# Tuning a minibinder against the chaperone FlgN

The target is the flagellar export chaperone FlgN from Chromobacterium.

Target sequence: MEVVRKNMLKAMVESLDKDIVAYDAFKVLLQNQLVAMQQRDAEMLENVGMEIIELVTLLQNRNEKRVALLGAFSGGKSNISLENYIESLDERVKEVFQQKIKILHEKVNDCRQLNSRNVHVSTVQYELLQIRLNGERHTYV

Starting binder sequence: MKKSKSKIKKAAKILEKLIKKLKKIIKKSSSSSSDEPKFPVQQFWYRIQLFLAIIIEELFDKIDGNDKKKK

The two are predicted to dock like this:
Amino acid sequence: MEVVRKNMLKAMVESLDKDIVAYDAFKVLLQNQLVAMQQRDAEMLENVGMEIIELVTLLQNRNEKRVALLGAFSGGKSNISLENYIESLDERVKEVFQQKIKILHEKVNDCRQLNSRNVHVSTVQYELLQIRLNGERHTYV
Amino acid sequence: MKKSKSKIKKAAKILEKLIKKLKKIIKKSSSSSSDEPKFPVQQFWYRIQLFLAIIIEELFDKIDGNDKKKK
Repeated sequence: MEVVRKNMLKAMVESLDKDIVAYDAFKVLLQNQLVAMQQRDAEMLENVGMEIIELVTLLQNRNEKRVALLGAFSGGKSNISLENYIESLDERVKEVFQQKIKILHEKVNDCRQLNSRNVHVSTVQYELLQIRLNGERHTYV
Repeated sequence: MKKSKSKIKKAAKILEKLIKKLKKIIKKSSSSSSDEPKFPVQQFWYRIQLFLAIIIEELFDKIDGNDKKKK
């Protein structure tokens, strides 16, 4: 029991640490996505897009594994959030997890803001293209 | 929960398929001539980026739902 629990806690910490690093890379990818759009660099946009897909898949999979680990820790109590579970831990482990989850969510919020900016820019560019296609080049189908 | 996970994985596979198509269109354009068939590339590219942005937002919403306290 104690060895299994310790190994699961270690796996949880390692998973959070990997995501913290991954979100730093995600921020760079989101910045490069905008650069590729502004420069109309199709090869750069393709490469960034492929890397974003891979990273989203990896982050989703690790998040799902953490949810599964929470189920094992809580003895079958389902749908407990990571933050709520962390508050139930012994003080020495709790502080480690609280700091890591705070850092992680700050980085997620940074990426959310960059993604929202990229959505805005992409929408404006698309609307401008539609206006030109309809007004200047009617023969395009 | 299961519905949310399935949507993201399905969307990621669709996006990979669209990127493969985009790669073929770009390669074909570069091989022949780079002048006239650029509009299909740009429109297709915008569709990929918008779809990607939606997948990214769904990921972040899911992380919030799994990690953060609910009210």

All structures and binding effects described here are computed predictions, and none is measured.

## The second helix and its trailing loop

Methionine in place of Gln49 and tyrosine in place of Phe60 in the binder greatly weaken predicted binding. In the starting design, Gln49 rests on target Met37, while Phe60 sits among target Tyr23, Phe26, Val108, Cys111 and Arg112. An added hydroxyl may crowd that site, but the candidate has no reliable pose in which to check.

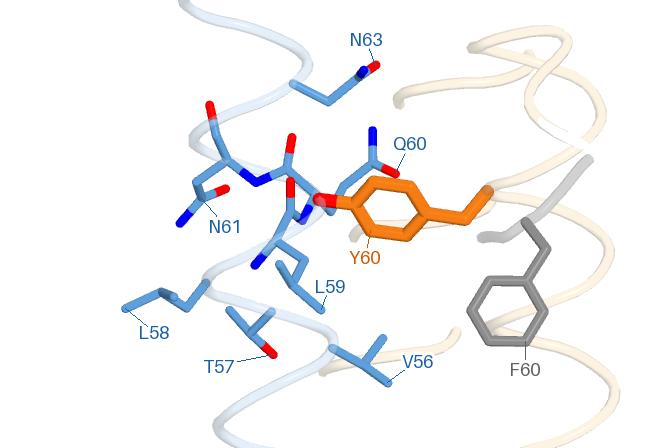
Tyrosine in place of Phe60, overlaid on the earlier pose near target Val56, Leu59 and Gln60, with the old side chain gray, the new one orange and target residues blue. In every panel, a dashed line is a polar contact in that particular model; the text goes by what most predictions agree on, which may be fewer bonds.

With proline in place of Glu57 and aspartate in place of Asn66, the binder is predicted to hold far more weakly. Glu57 only grazes the target, but proline there could disrupt the second helix. Aspartate puts a charge on a loop residue that hydrogen-bonds to target Asn63. The new complex is too uncertain to separate these effects.

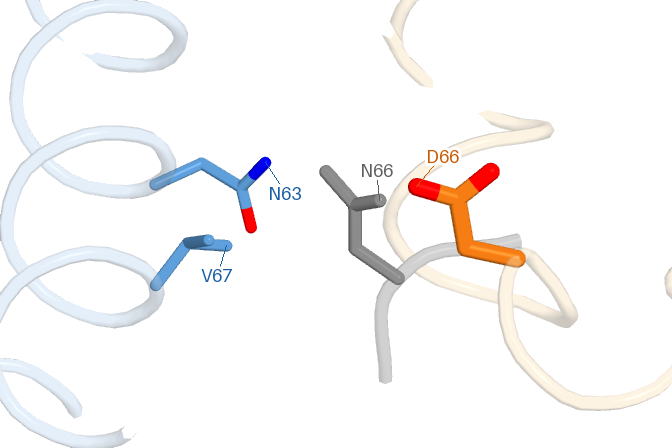
Aspartate in place of binder Asn66, with target Asn63 and Val67.

The candidate with phenylalanine in place of Tyr46, asparagine in place of Leu59 and leucine in place of Phe60 loses predicted strength against the starting design. It cannot be placed with confidence. Binder Leu59 originally lies against target Val56, Leu59 and Gln60, a largely nonpolar patch that asparagine probably suits poorly.

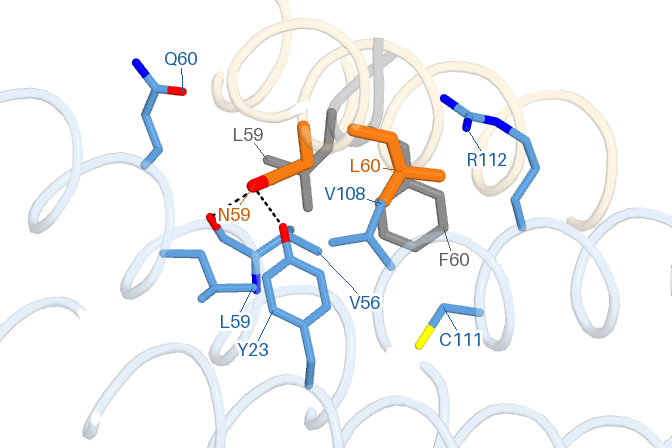
Leucine in place of binder Phe60 and asparagine in place of binder Leu59, with target Tyr23, Val56, Val108 and Arg112.

Next come leucine in place of Ile8 and glutamine in place of Phe60, and computed binding is far stronger than at the start. The binder shifts, and Leu8 reaches target Val56 as well as target Gln60. The binder's new Gln60 gives up much of the ring's packing but keeps target Val108 and hydrogen-bonds to target His105 and Arg112. An amide plausibly suits these polar neighbours, though either mutation could drive the gain. Both are carried forward.

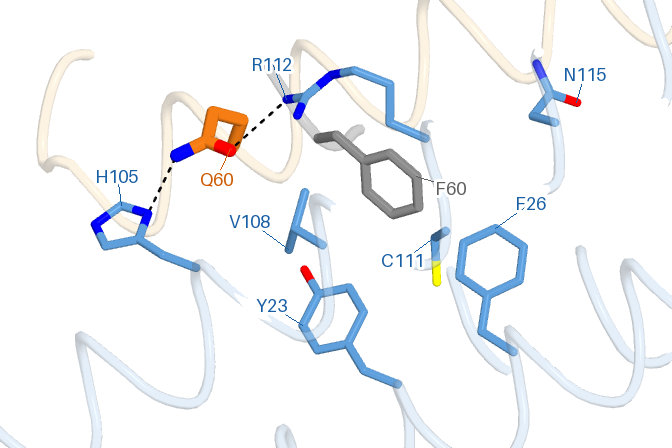
Glutamine in place of binder Phe60, with target His105, Val108 and Arg112.

## The middle of the interface

For methionine in place of Lys38 and tryptophan in place of Gln42, the prediction is about unchanged relative to the best design so far. Met38 settles against target Arg40 and Leu129. Trp42 exchanges a hydrogen bond to target Gln125 for packing against target Met37, Ser122 and Gln125. Gains and losses may cancel, and neither mutation is kept.

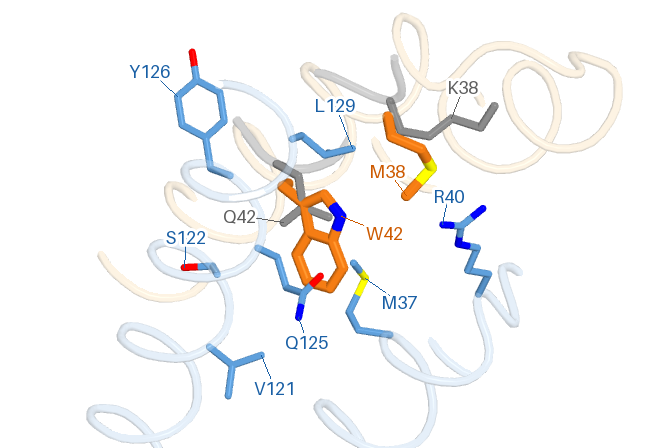
Tryptophan in place of binder Gln42 and methionine in place of Lys38, with target Met37, Arg40, Gln125 and Leu129.

Modelling arginine in place of Glu16, methionine in place of Leu52 and valine in place of Leu59 suggests much poorer binding. Met52 adds a contact with target Ile52, but position 16 loses target Met50 and the shorter Val59 no longer reaches target Leu59. Hydrogen bonds from binder Ser6 and Gln42 also disappear, so the losses seem to outweigh the extra packing.

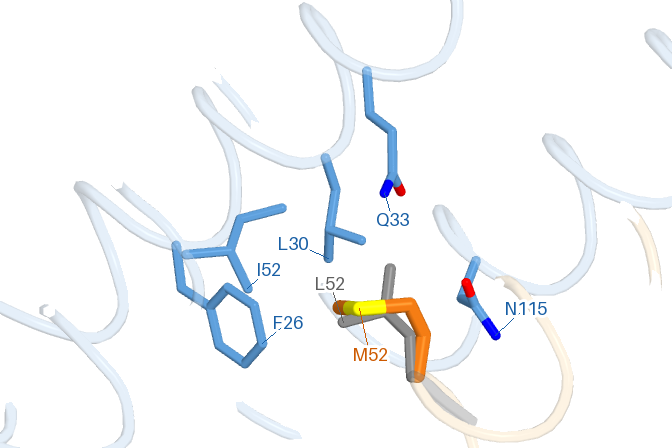
Methionine in place of binder Leu52, with target Phe26, Gln33, Ile52 and Asn115.

Glutamate in place of Trp45, isoleucine in place of Gln49 and glutamine in place of Ile56 sharply weaken expected binding, and no dependable pose emerges. In the best design so far, Trp45 covers target Met37, Gln49 hydrogen-bonds to target Gln33, and Ile56 nestles against target Phe26 and Cys111. Making the two hydrophobic residues polar and the polar one hydrophobic probably mismatches this stretch.

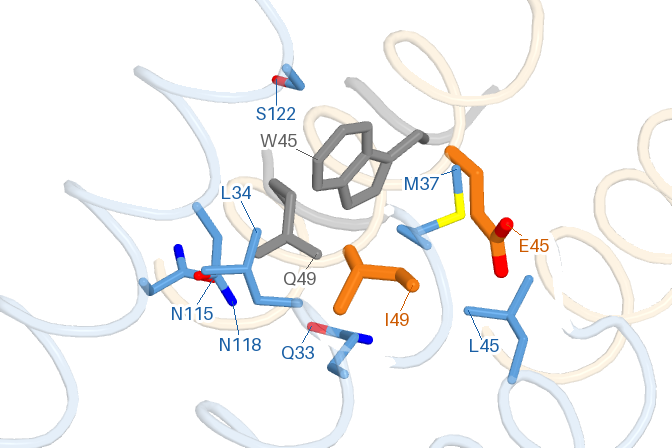
Glutamate in place of binder Trp45 and isoleucine in place of Gln49, overlaid on the earlier pose with target Gln33, Met37 and Asn115.

Once isoleucine stands in place of Trp45 and tyrosine in place of Gln60, the design becomes a weaker binder in the prediction. Ile45 keeps target Met37 but loses target Ser122. Tyr60 lies against target His105, Val108 and Arg112 without glutamine's hydrogen bonds. The pose also moves, and binder Lys23 loses its salt bridge to target Glu43. Any of these losses could contribute.

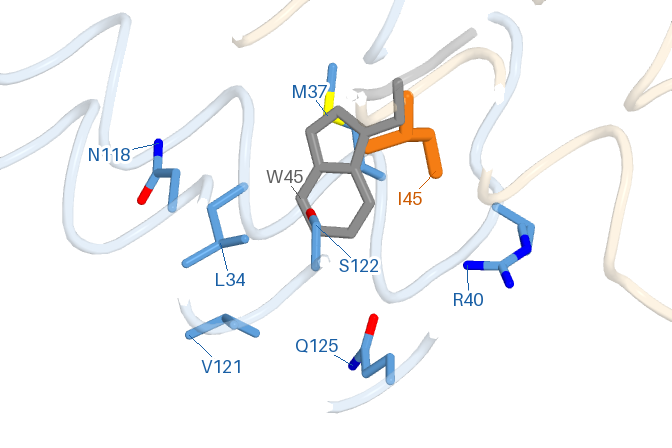
Isoleucine in place of binder Trp45, with target Leu34, Met37 and Ser122.

## The first helix and its neighbours

The modelled interaction with arginine in place of Lys23, glutamine in place of Ile26 and leucine in place of Val41 loses much strength against the best design so far. Lys23 pairs with both target Glu43 and Glu46, whereas arginine pairs only with Glu46. Positions 26 and 41 both lose target Arg40, and position 41 also leaves target Met37 for Ala42. Keeping the positive charge does not appear sufficient to keep the fit.

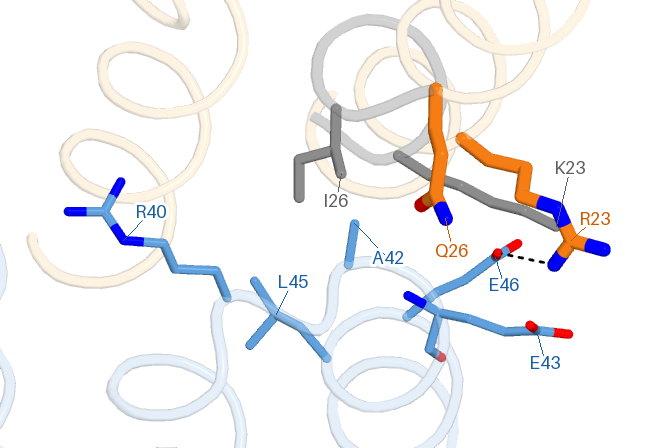
Arginine in place of binder Lys23 and glutamine in place of Ile26, with target Arg40, Glu43 and Glu46.

The next candidate has serine in place of Leu8 and leucine in place of Gln60, and its predicted binding is far weaker than that of the best design so far. In a shifted pose, the small Ser8 loses target Val56 and only brushes target Gln60. Leu60 contacts target Tyr23, Val108 and Arg112, with a backbone hydrogen bond to Arg112, but its side chain can form none. New packing by binder Gln43 and Tyr46 apparently fails to compensate.

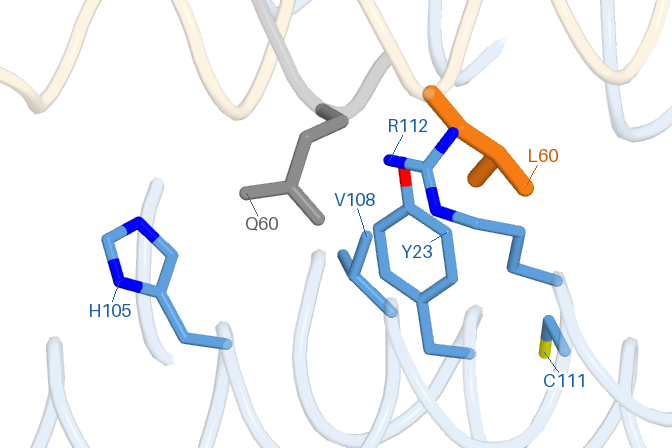
Leucine in place of binder Gln60, with target Tyr23, His105, Val108 and Arg112.

For alanine in place of Glu16, valine in place of Ile19 and glutamine in place of Leu52, the prediction is improved binding. Ala16 largely withdraws from target Met50 and Ile53, while Val19 picks up Met50. Gln52 trades leucine's contact with target Phe26 for hydrogen bonds to target Gln33 and Asn115. Pairing with those two amides is a plausible source of the gain, although no candidate isolates it. All three mutations are carried forward.

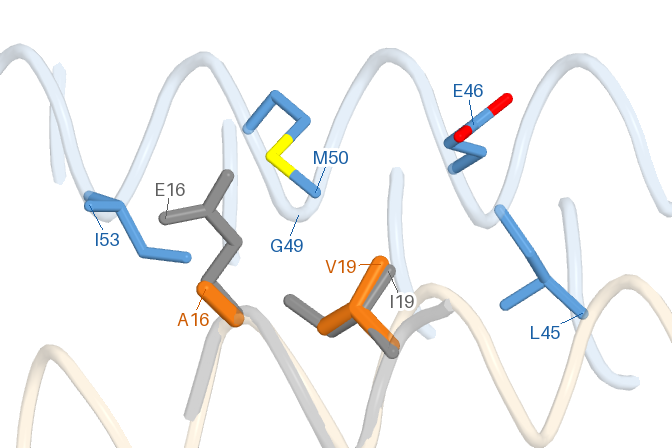
Valine in place of binder Ile19 and alanine in place of Glu16, with target Glu46, Gly49, Met50 and Ile53.

## The rim and the core

Modelling glycine in place of Asp35, histidine in place of Tyr46 and methionine in place of Lys62 points to much poorer binding. Position 35 has no lasting target contact before or after, His46 loses tyrosine's contact with target Val119, and Met62 adds target Leu59. The binder moves and sheds first-helix contacts, including the salt bridge from Lys23 to target Glu43, which may cost more than the new packing returns.

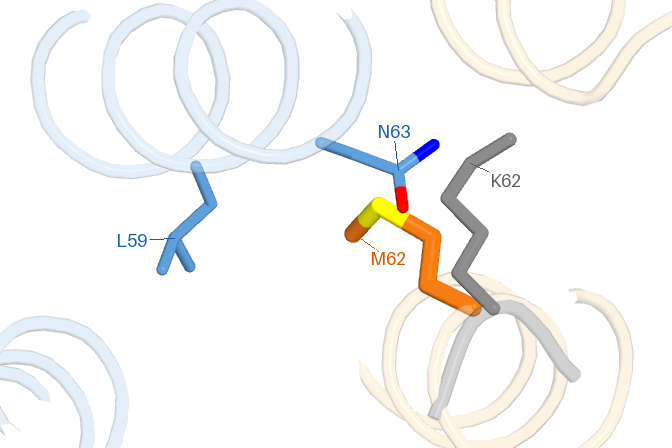
Methionine in place of binder Lys62, with target Leu59 and Asn63.

Tyrosine in place of Lys5 and serine in place of Asp64 in the binder greatly weaken computed binding. Lys5 has no stable partner, whereas Asp64 hydrogen-bonds to target His105. The shorter, uncharged serine might miss that histidine, but without a trustworthy pose the cause remains open.

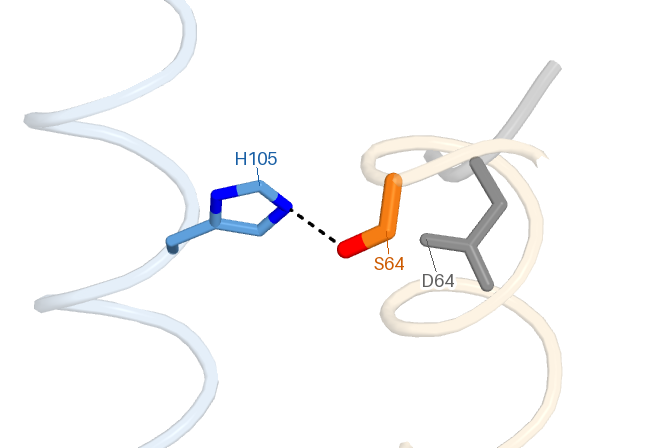
Serine in place of binder Asp64, with target His105.

With arginine in place of Lys9 and methionine in place of Lys62, the design is expected to be a far weaker binder. Position 9 loses its faint touch on target Gln60, and Met62 leaves target Asn63 for target Leu59 and Gln60. Again the pose shifts and binder Lys23 loses its bridge to target Glu43. The repetition casts suspicion on Met62, though it is never tested alone.

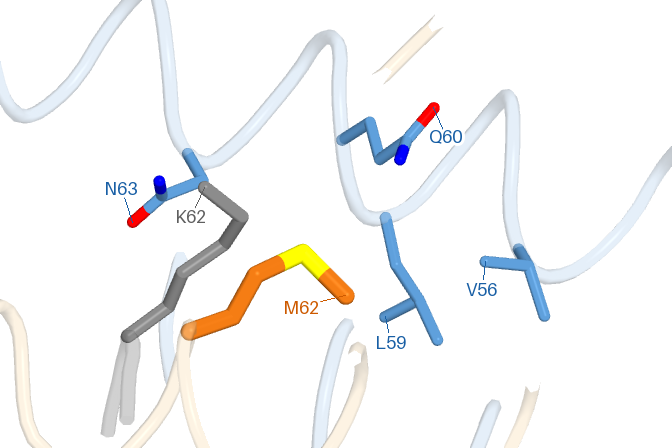
Methionine in place of binder Lys62, with target Val56, Leu59, Gln60 and Asn63.

The candidate with tryptophan in place of Leu22, arginine in place of Lys23 and valine in place of Ile26 loses predicted strength against the best design so far. The bulkier Trp22 finds no partner beyond target Leu45, and Val26 loses target Arg40. Arg23 keeps the salt bridge to target Glu46, but neither it nor binder Lys27 now bridges to target Glu43, which probably loosens this edge.

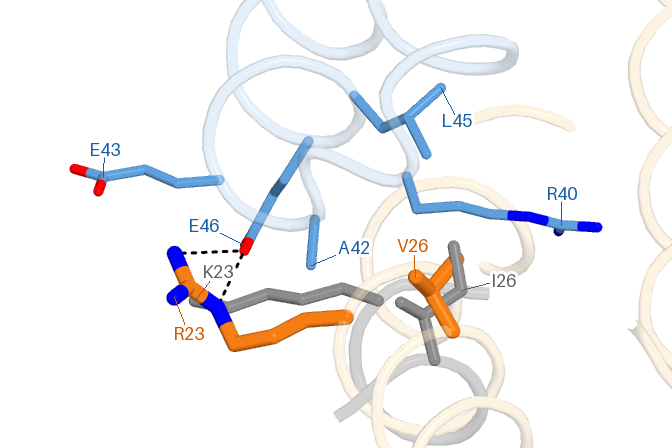
Arginine in place of binder Lys23 and valine in place of Ile26, with target Arg40, Ala42, Glu43 and Glu46.

Assessed with threonine in place of Gln49 and tyrosine in place of Ile56, modelled binding is far weaker than that of the best design so far. No convincing pose results. Threonine is probably too short to reproduce the hydrogen bond to target Gln33, and tyrosine may overfill the space that Ile56 occupies among target Phe26, Cys111, Arg112 and Asn115.

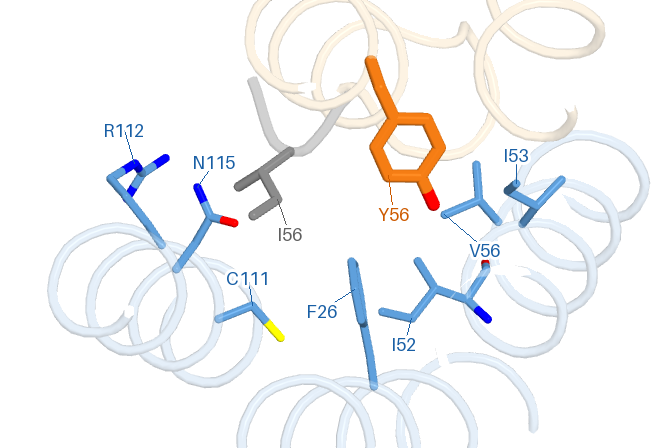
Tyrosine in place of binder Ile56, overlaid on the earlier pose with target Phe26, Cys111, Arg112 and Asn115.

## What FlgN wants from a binder

The best design overall carries Leu8, Ala16, Val19, Gln52 and Gln60, and is predicted to bind far better than the start, with a confidently modelled interface.

Final binder sequence: MKKSKSKLKKAAKILAKLVKKLKKIIKKSSSSSSDEPKFPVQQFWYRIQLFQAIIIEELQDKIDGNDKKKK

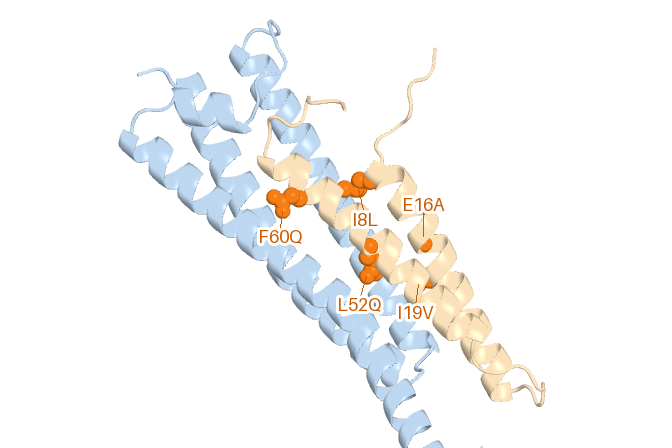
The whole final complex, with the target pale blue, the binder pale orange and side chains that differ from the start as orange spheres.

The predictions favor a second helix that mixes hydrophobic packing with hydrogen bonds. Binder Trp45 covers target Leu34 and Met37, Ile56 fits against target Phe26 and Cys111, and Leu59 and Ile63 meet target Tyr23. Among these, glutamine is favored at binder positions 49 and 52, facing target Gln33 and Asn115, and at position 60, facing target Arg112. Binder Asp64 adds a hydrogen bond to target His105.

On the first helix, they favor aliphatic side chains at positions 8, 19 and 26, with Lys23 and Lys27 meeting the acidic patch of target Glu43 and Glu46.

Because the mutations come in groups, advice on any single position is an inference. The predictions disfavor replacing the three glutamines, putting polar or smaller residues at the hydrophobic anchors, enlarging Ile56, shortening Asp64 and placing proline in the second helix. They also disfavor arginine in place of Lys23 and methionine in place of Lys62. Extra packing appears to bring little when it costs a hydrogen bond or salt bridge elsewhere.